The target is a bacterial addiction module antidote protein: MKHMTDYESDLHEWLKSPKNAAAYLNAVLEEGDKSAMLLALREVAQANGGMAAIAERSHVKRESLYQMLSKRGNPELTSLFNVLHGMGLTITIQPMQKVEA

Starting nanobody (VHH), numbered sequentially: EVQLVESGGGVVQPGGSLRLSCAASGFTLRKHFMSWVRQAPGKGPEWVSSIFGRGAATLYADSVKGRFTISRDNSKNTLYLQMNSLRPEDTALYYCAKEIFPSRALEYSSQGTLVTVSS

Here is the predicted structure of the unmutated complex.
Amino acid sequence: MKHMTDYESDLHEWLKSPKNAAAYLNAVLEEGDKSAMLLALREVAQANGGMAAIAERSHVKRESLYQMLSKRGNPELTSLFNVLHGMGLTITIQPMQKVEA
Amino acid sequence: EVQLVESGGGVVQPGGSLRLSCAASGFTLRKHFMSWVRQAPGKGPEWVSSIFGRGAATLYADSVKGRFTISRDNSKNTLYLQMNSLRPEDTALYYCAKEIFPSRALEYSSQGTLVTVSS
């Protein structure tokens, strides 16, 4: 296996745009992996002022934000909404699209 | 077993164009995060471009932005890189790669496809 360099830095710069952050999070959600989604949320937070800034904007304690977005985190629905709103993001529900098998 | 097979490389003059293809087997490209990585002689690997979701989100290294376009065809399970306005510094072995969560490592084959840009 070969490893890439510098990708994470480019991703974080790209994630500073709300449109890009939303597109990224939606792509991660399509995979349905909770751990991947928690990681993606941490990455958007880091790109947008850091975990402390997002915690302040989301009205959650810093320690709680770190815990809920950790590998083993399991945020309650209200906590997730608050974090997303602190990032300037919201959730919309779309009908599931049929895909070619 | 995940396999990625690159093709479409070749020798072109500066300013020329090439389209690289990457056929995937052992997994479905749809919804996976896919990337192109290149390695020039004597240098370490360099990330080039990524495509996320259903293709709505694409990302490029500054060195290729505006010249390269990543895309995919999920019905053919194939990833593409359209390379325009090629420069000698684009000379490299090009690999396609699948992102591995949660580490975000890029997994790619050792074969790649060679692009040589020279006068």

All structures and effects on binding described here are computer predictions, not measurements.

The first variant, Y108->H, is expected to reduce affinity. The binder's Y108 rests against target K2, whereas the histidine cannot be placed reliably, so it may give up a contact without supplying another. The starting design remains the parent sequence.

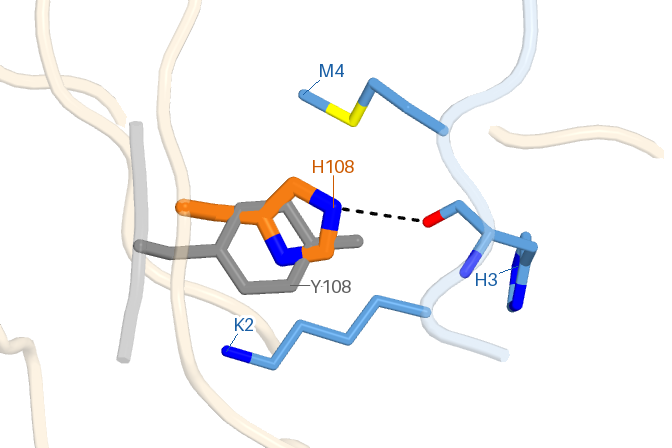
Y108->H beside target K2, H3 and M4, with the old side chain in gray, the new one in orange and target residues in blue. The close-ups each come from a single predicted structure, whose polar contacts are dashed; the discussion ignores those that don't recur across predictions.

With F33->R, the modelled interface improves. Phenylalanine lies against target Y24, A27 and V28, while arginine forms a salt bridge with target E31, a charge pairing that probably explains the gain. Elsewhere, the backbone of binder W47 gains a hydrogen bond to target D10, and binder R104 leaves target L39. This becomes the parent sequence.

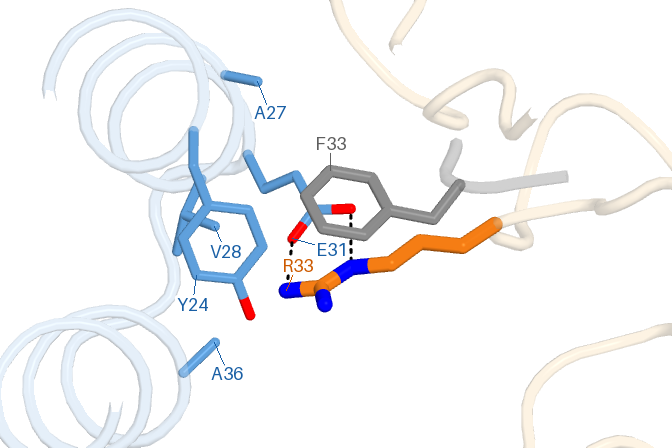
F33->R with target Y24, A27, V28 and E31.

Combining the reversion R33->F with F52->Y is expected to reduce affinity sharply. The salt bridge to target E31 disappears, and F33 reaches only target Y24. F52 covers target Y24, A27, V28 and E31, but the more polar tyrosine keeps just A27. Binder R104 also loses its hydrogen bond to target Y24. Both mutations may contribute, and neither is kept.

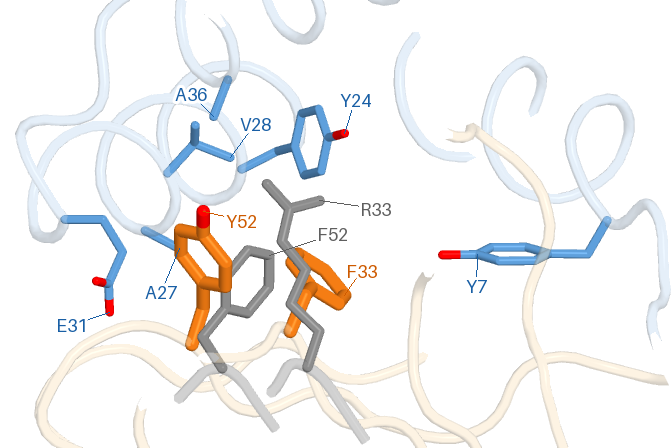
R33->F and F52->Y near target Y24, A27, V28 and E31.

F52->Y paired with Y108->W leaves predicted affinity about the same. Y52 retains only target Y24. At 108, contact with target K2 and T5 gives way to packing along K2, H3 and M4 and a backbone hydrogen bond with K2. The pose shifts, and gains may offset losses. The parent sequence stays.

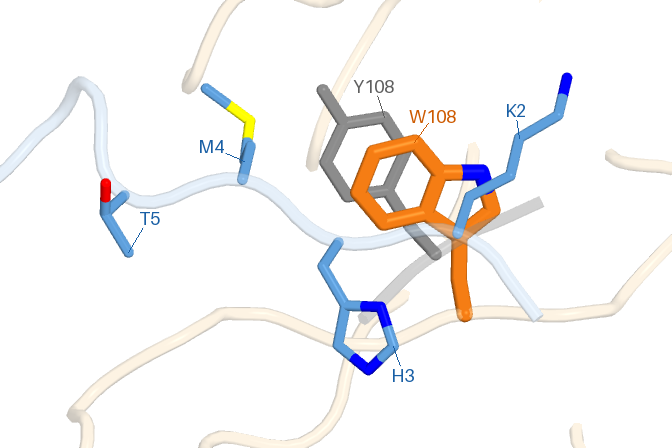
Y108->W alongside target K2 through T5.

When Y108->W comes with A56->E, the modelled interface is no better or worse overall. Binder A56 touches target E100, whereas glutamate only grazes target A23. W108 pairs its backbone with target H3 and lies along H3 to T5. The pose shifts again, costing binder W47 its contact with target W14 and its hydrogen bond to D10. Neither mutation is adopted.

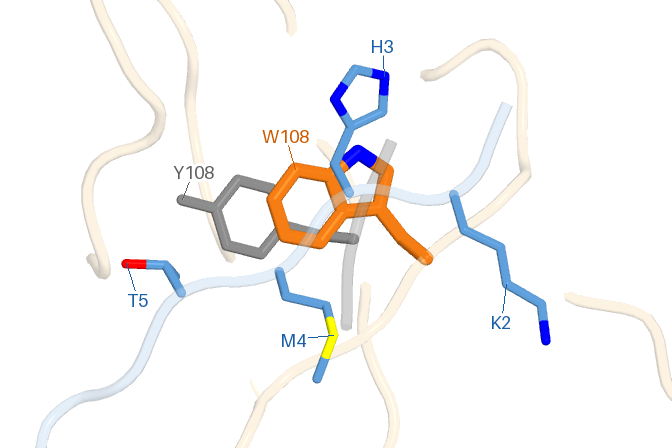
Y108->W with target K2, H3, M4 and T5.

G53->P has little effect on expected affinity. Proline sits against target E31, which glycine hardly reaches, and binder F101 picks up target S35. These additions apparently count for little, and the parent sequence keeps glycine.

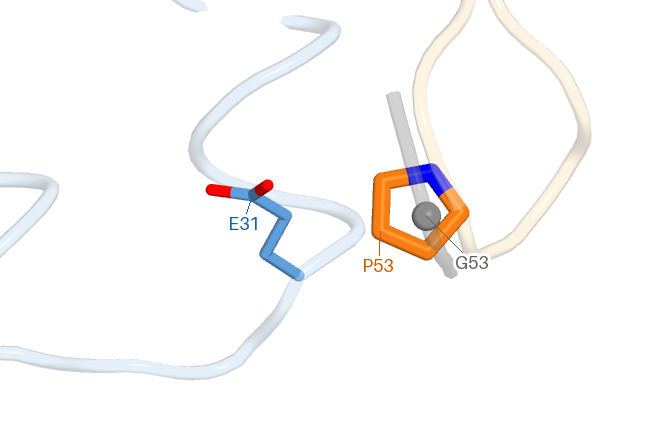
G53->P next to target E31.

The modelled interface deteriorates with R33->A. Alanine is too short to do more than brush target E31 and cannot form the salt bridge, which supports a role for that charge pair in this parent sequence. Binder F101 also loses target L39, and binder R104 its hydrogen bond to target Y24. R33 stays.

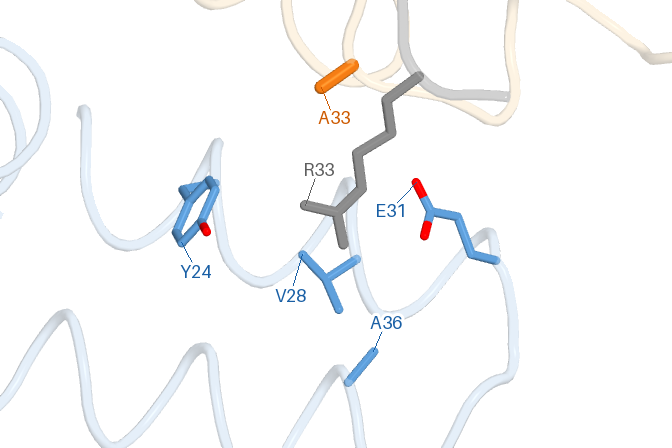
R33->A among target Y24, V28, E31 and A36.

L106->N leaves expected affinity essentially unchanged. Leucine leans on target Y7 and shares a backbone hydrogen bond with target M4, while asparagine scarcely meets M4. The contacts do not explain why this loss is tolerated. Leucine is retained.

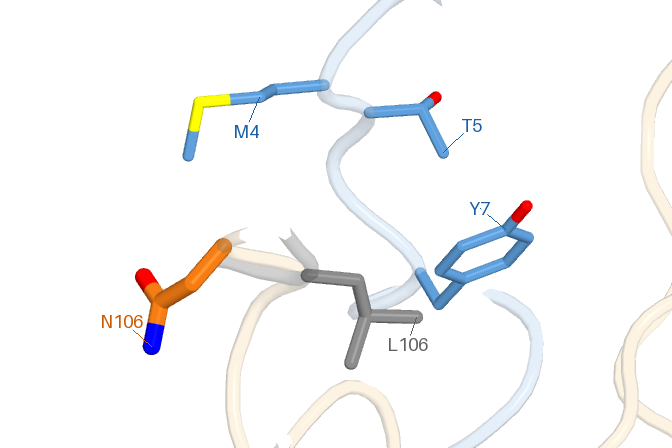
L106->N near target M4, T5 and Y7.

With Y108->E, the modelled interface holds about level. Tyrosine's packing against target K2 and T5 is replaced by marginal contact with M1 and K2, and no salt bridge to the lysine appears. Tyrosine thus seems to contribute little, though it remains in the parent sequence.

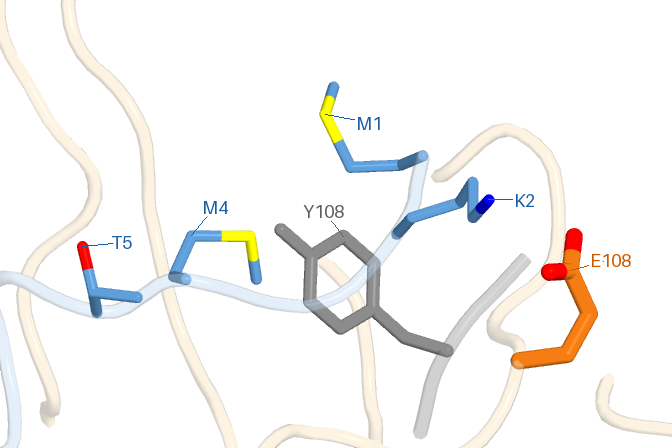
Y108->E with target M1, K2, M4 and T5.

R104->I is expected to reduce affinity. Arginine touches target E8, hydrogen bonds to Y24 and forms a salt bridge with E43. Isoleucine keeps only the E8 contact, and binder F101 loses target L39. A hydrophobic side chain probably suits these acidic surroundings poorly, and the mutation is dropped.

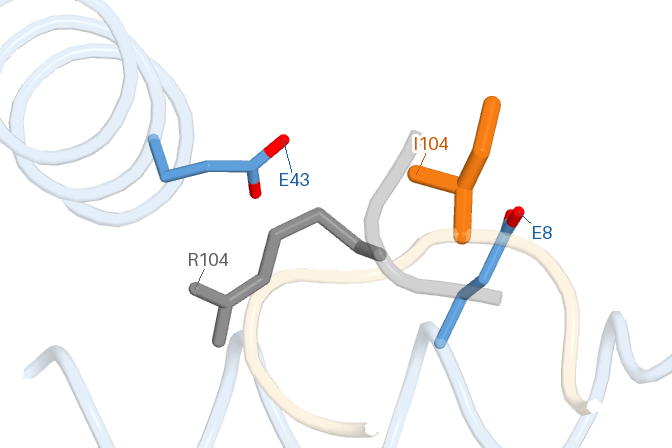
R104->I near target E8 and E43, with the old binder superimposed on the new pose.

Together, A56->N and E107->L make no clear difference to predicted affinity. Position 56 trades its contact with target E100 for a faint one with V99. Leucine at 107 touches target M1 and H3 just as glutamate does, suggesting that the charge is dispensable here. Neither is carried forward.

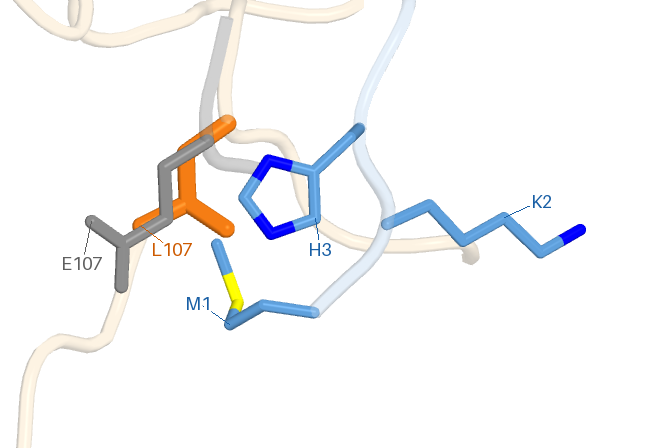
E107->L beside target M1, K2 and H3.

Y108->H, now made in the parent sequence carrying R33, is expected to enhance affinity. Where tyrosine rests on target K2 and T5, histidine lies against H3, pairs backbones with it and hydrogen bonds to T5. Binder Y95 also gains a hydrogen bond to target T5, and binder E99 and I100 reach target Y7 and M4, respectively.

The smaller, polar ring may let the binder settle along the target's N-terminal strand. The same mutation was unfavorable with F33, so its effect depends on the background. H108 joins the parent sequence.

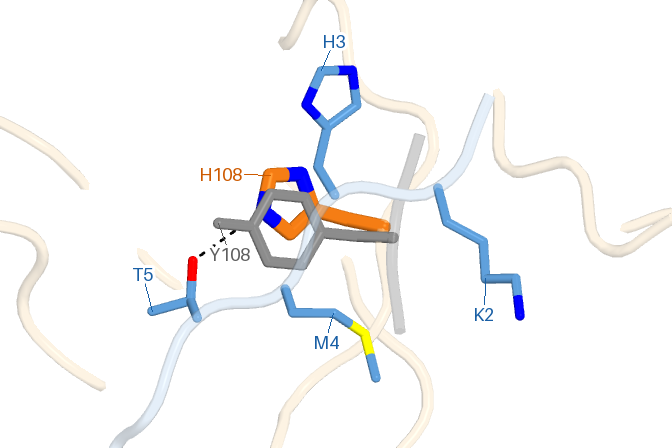
Y108->H alongside target K2 through T5.

With E107->T and H108->M, the modelled interface deteriorates. Position 107 moves from target K2 and M4 to M1. Methionine touches K2 and M4 but lacks histidine's hydrogen bonds to target H3 and T5, and those from binder Y95 and E99 to target T5 and Y7 vanish too. Losing this network is a likely cause, although the two mutations cannot be separated. Both are discarded.

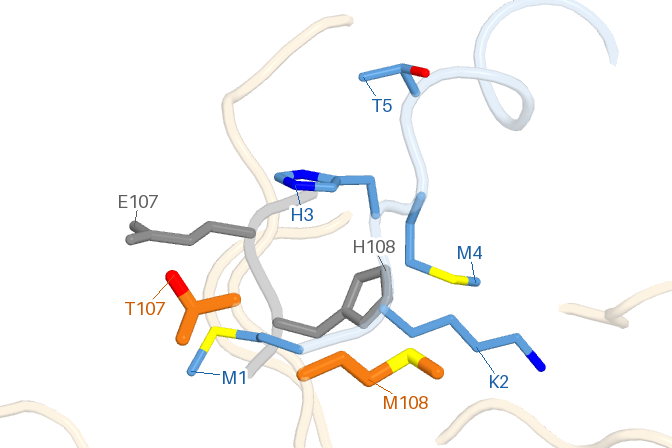
E107->T and H108->M with target M1 through T5.

The variant carrying G55->S and A105->T is expected to enhance affinity. Glycine barely reaches target E30, while serine sits against it and hydrogen bonds to E31 through both backbone and side chain. Threonine makes fuller contact with target M4 than alanine does. Binder R54 and R104 add backbone hydrogen bonds to target E31 and Y7, respectively.

These gains seem to outweigh the losses, which include binder R33's salt bridge to target E31. Both mutations enter the parent sequence, and the credit belongs to the pair.

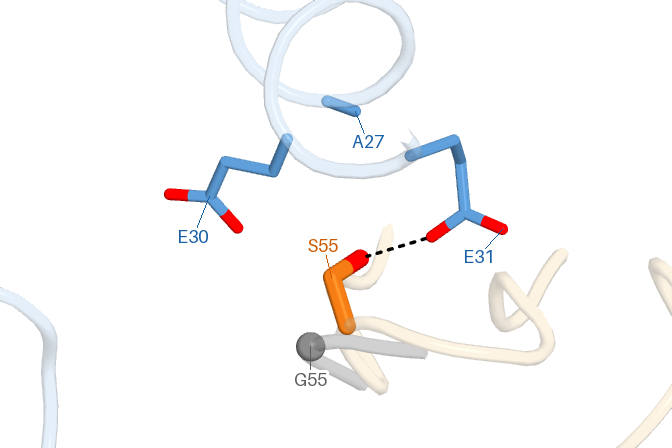
G55->S near target A27, E30 and E31.

T105->S with H108->Y makes the modelled interface deteriorate badly. Serine lacks threonine's methyl group and only skims target H3 to T5. Tyrosine pairs its backbone with target K2 instead of H3 and loses the hydrogen bond to T5, while binder R104 stops packing against target Y7, E8 and L11. The two mutations may together misalign this stretch of the binder, and neither is kept.

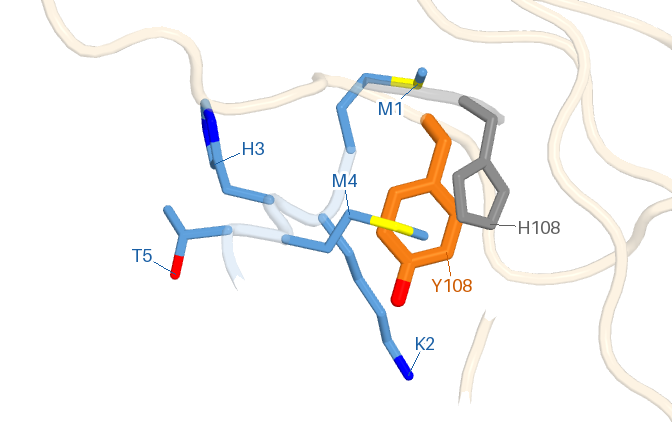
H108->Y beside target M1 through T5.

G53->P combined with R104->K is expected to enhance affinity. Proline again makes closer contact with target E31 than glycine. Lysine gives up the hydrogen bond to target Y24 but preserves the E43 salt bridge, the backbone bond with Y7 and the packing against Y7, E8 and L11. Binder S110 gains contact with target H3, though binder K65 comes near the like-charged target K19.

Proline alone was neutral in an earlier parent sequence, but that does not isolate lysine's part here, and the contacts offer no clear explanation for the gain. Both mutations are kept.

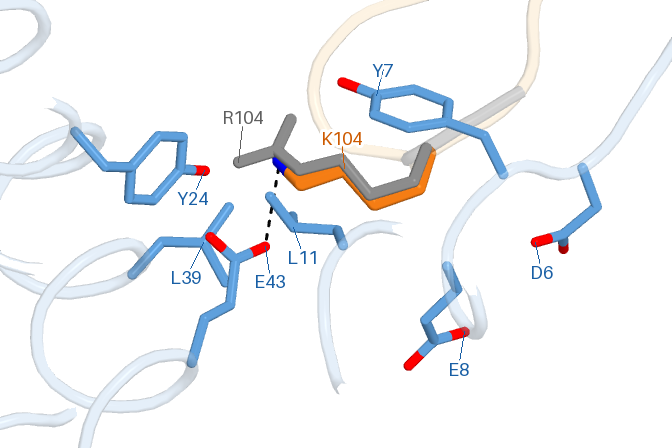
R104->K among target Y7, E8, L11, Y24 and E43.

The best design overall carries F33->R, G53->P, G55->S, R104->K, A105->T and Y108->H. Its interface is modelled with confidence and is greatly improved over the start.

Final sequence: EVQLVESGGGVVQPGGSLRLSCAASGFTLRKHRMSWVRQAPGKGPEWVSSIFPRSAATLYADSVKGRFTISRDNSKNTLYLQMNSLRPEDTALYYCAKEIFPSKTLEHSSQGTLVTVSS

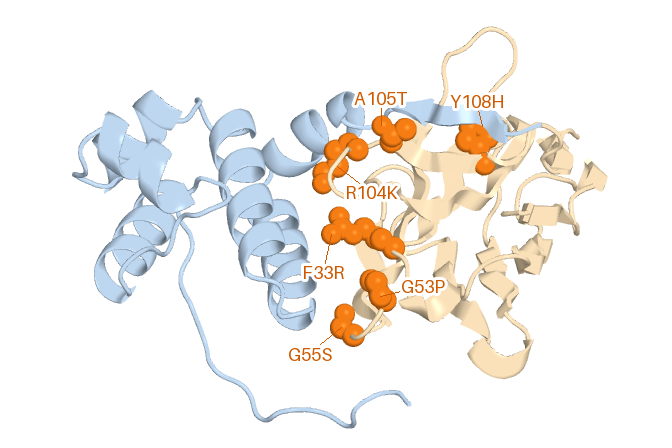
The whole final complex, with the target in pale blue, the binder in pale orange and side chains that differ from the start as orange spheres.

The predictions favor a binder whose residues 104 to 110 run along the target's N-terminal segment, making backbone hydrogen bonds with M1, H3, T5 and Y7. Within that stretch they prefer a long, positive side chain at 104 to reach target E43 and, once R33 is present, histidine at 108 to bond with target T5. Threonine at 105, favored together with S55, covers target M4.

Around target E30 and E31, the models favor polar partners: first arginine at 33, then serine at 55, whose hydrogen bonds appear as the arginine's salt bridge goes. Hydrophobic packing comes from binder F52 on target Y24, A27 and V28, and from three binder positions that were never varied: W47 and L59 around target W14, and F101 on target A36 and L39.

Binder positions 56, 106 and 107 look more tolerant. The changes predicted to be worth avoiding are alanine or a return to phenylalanine at 33, isoleucine in place of the positive charge at 104, and combinations that remove H108 and its hydrogen bonds to the target strand.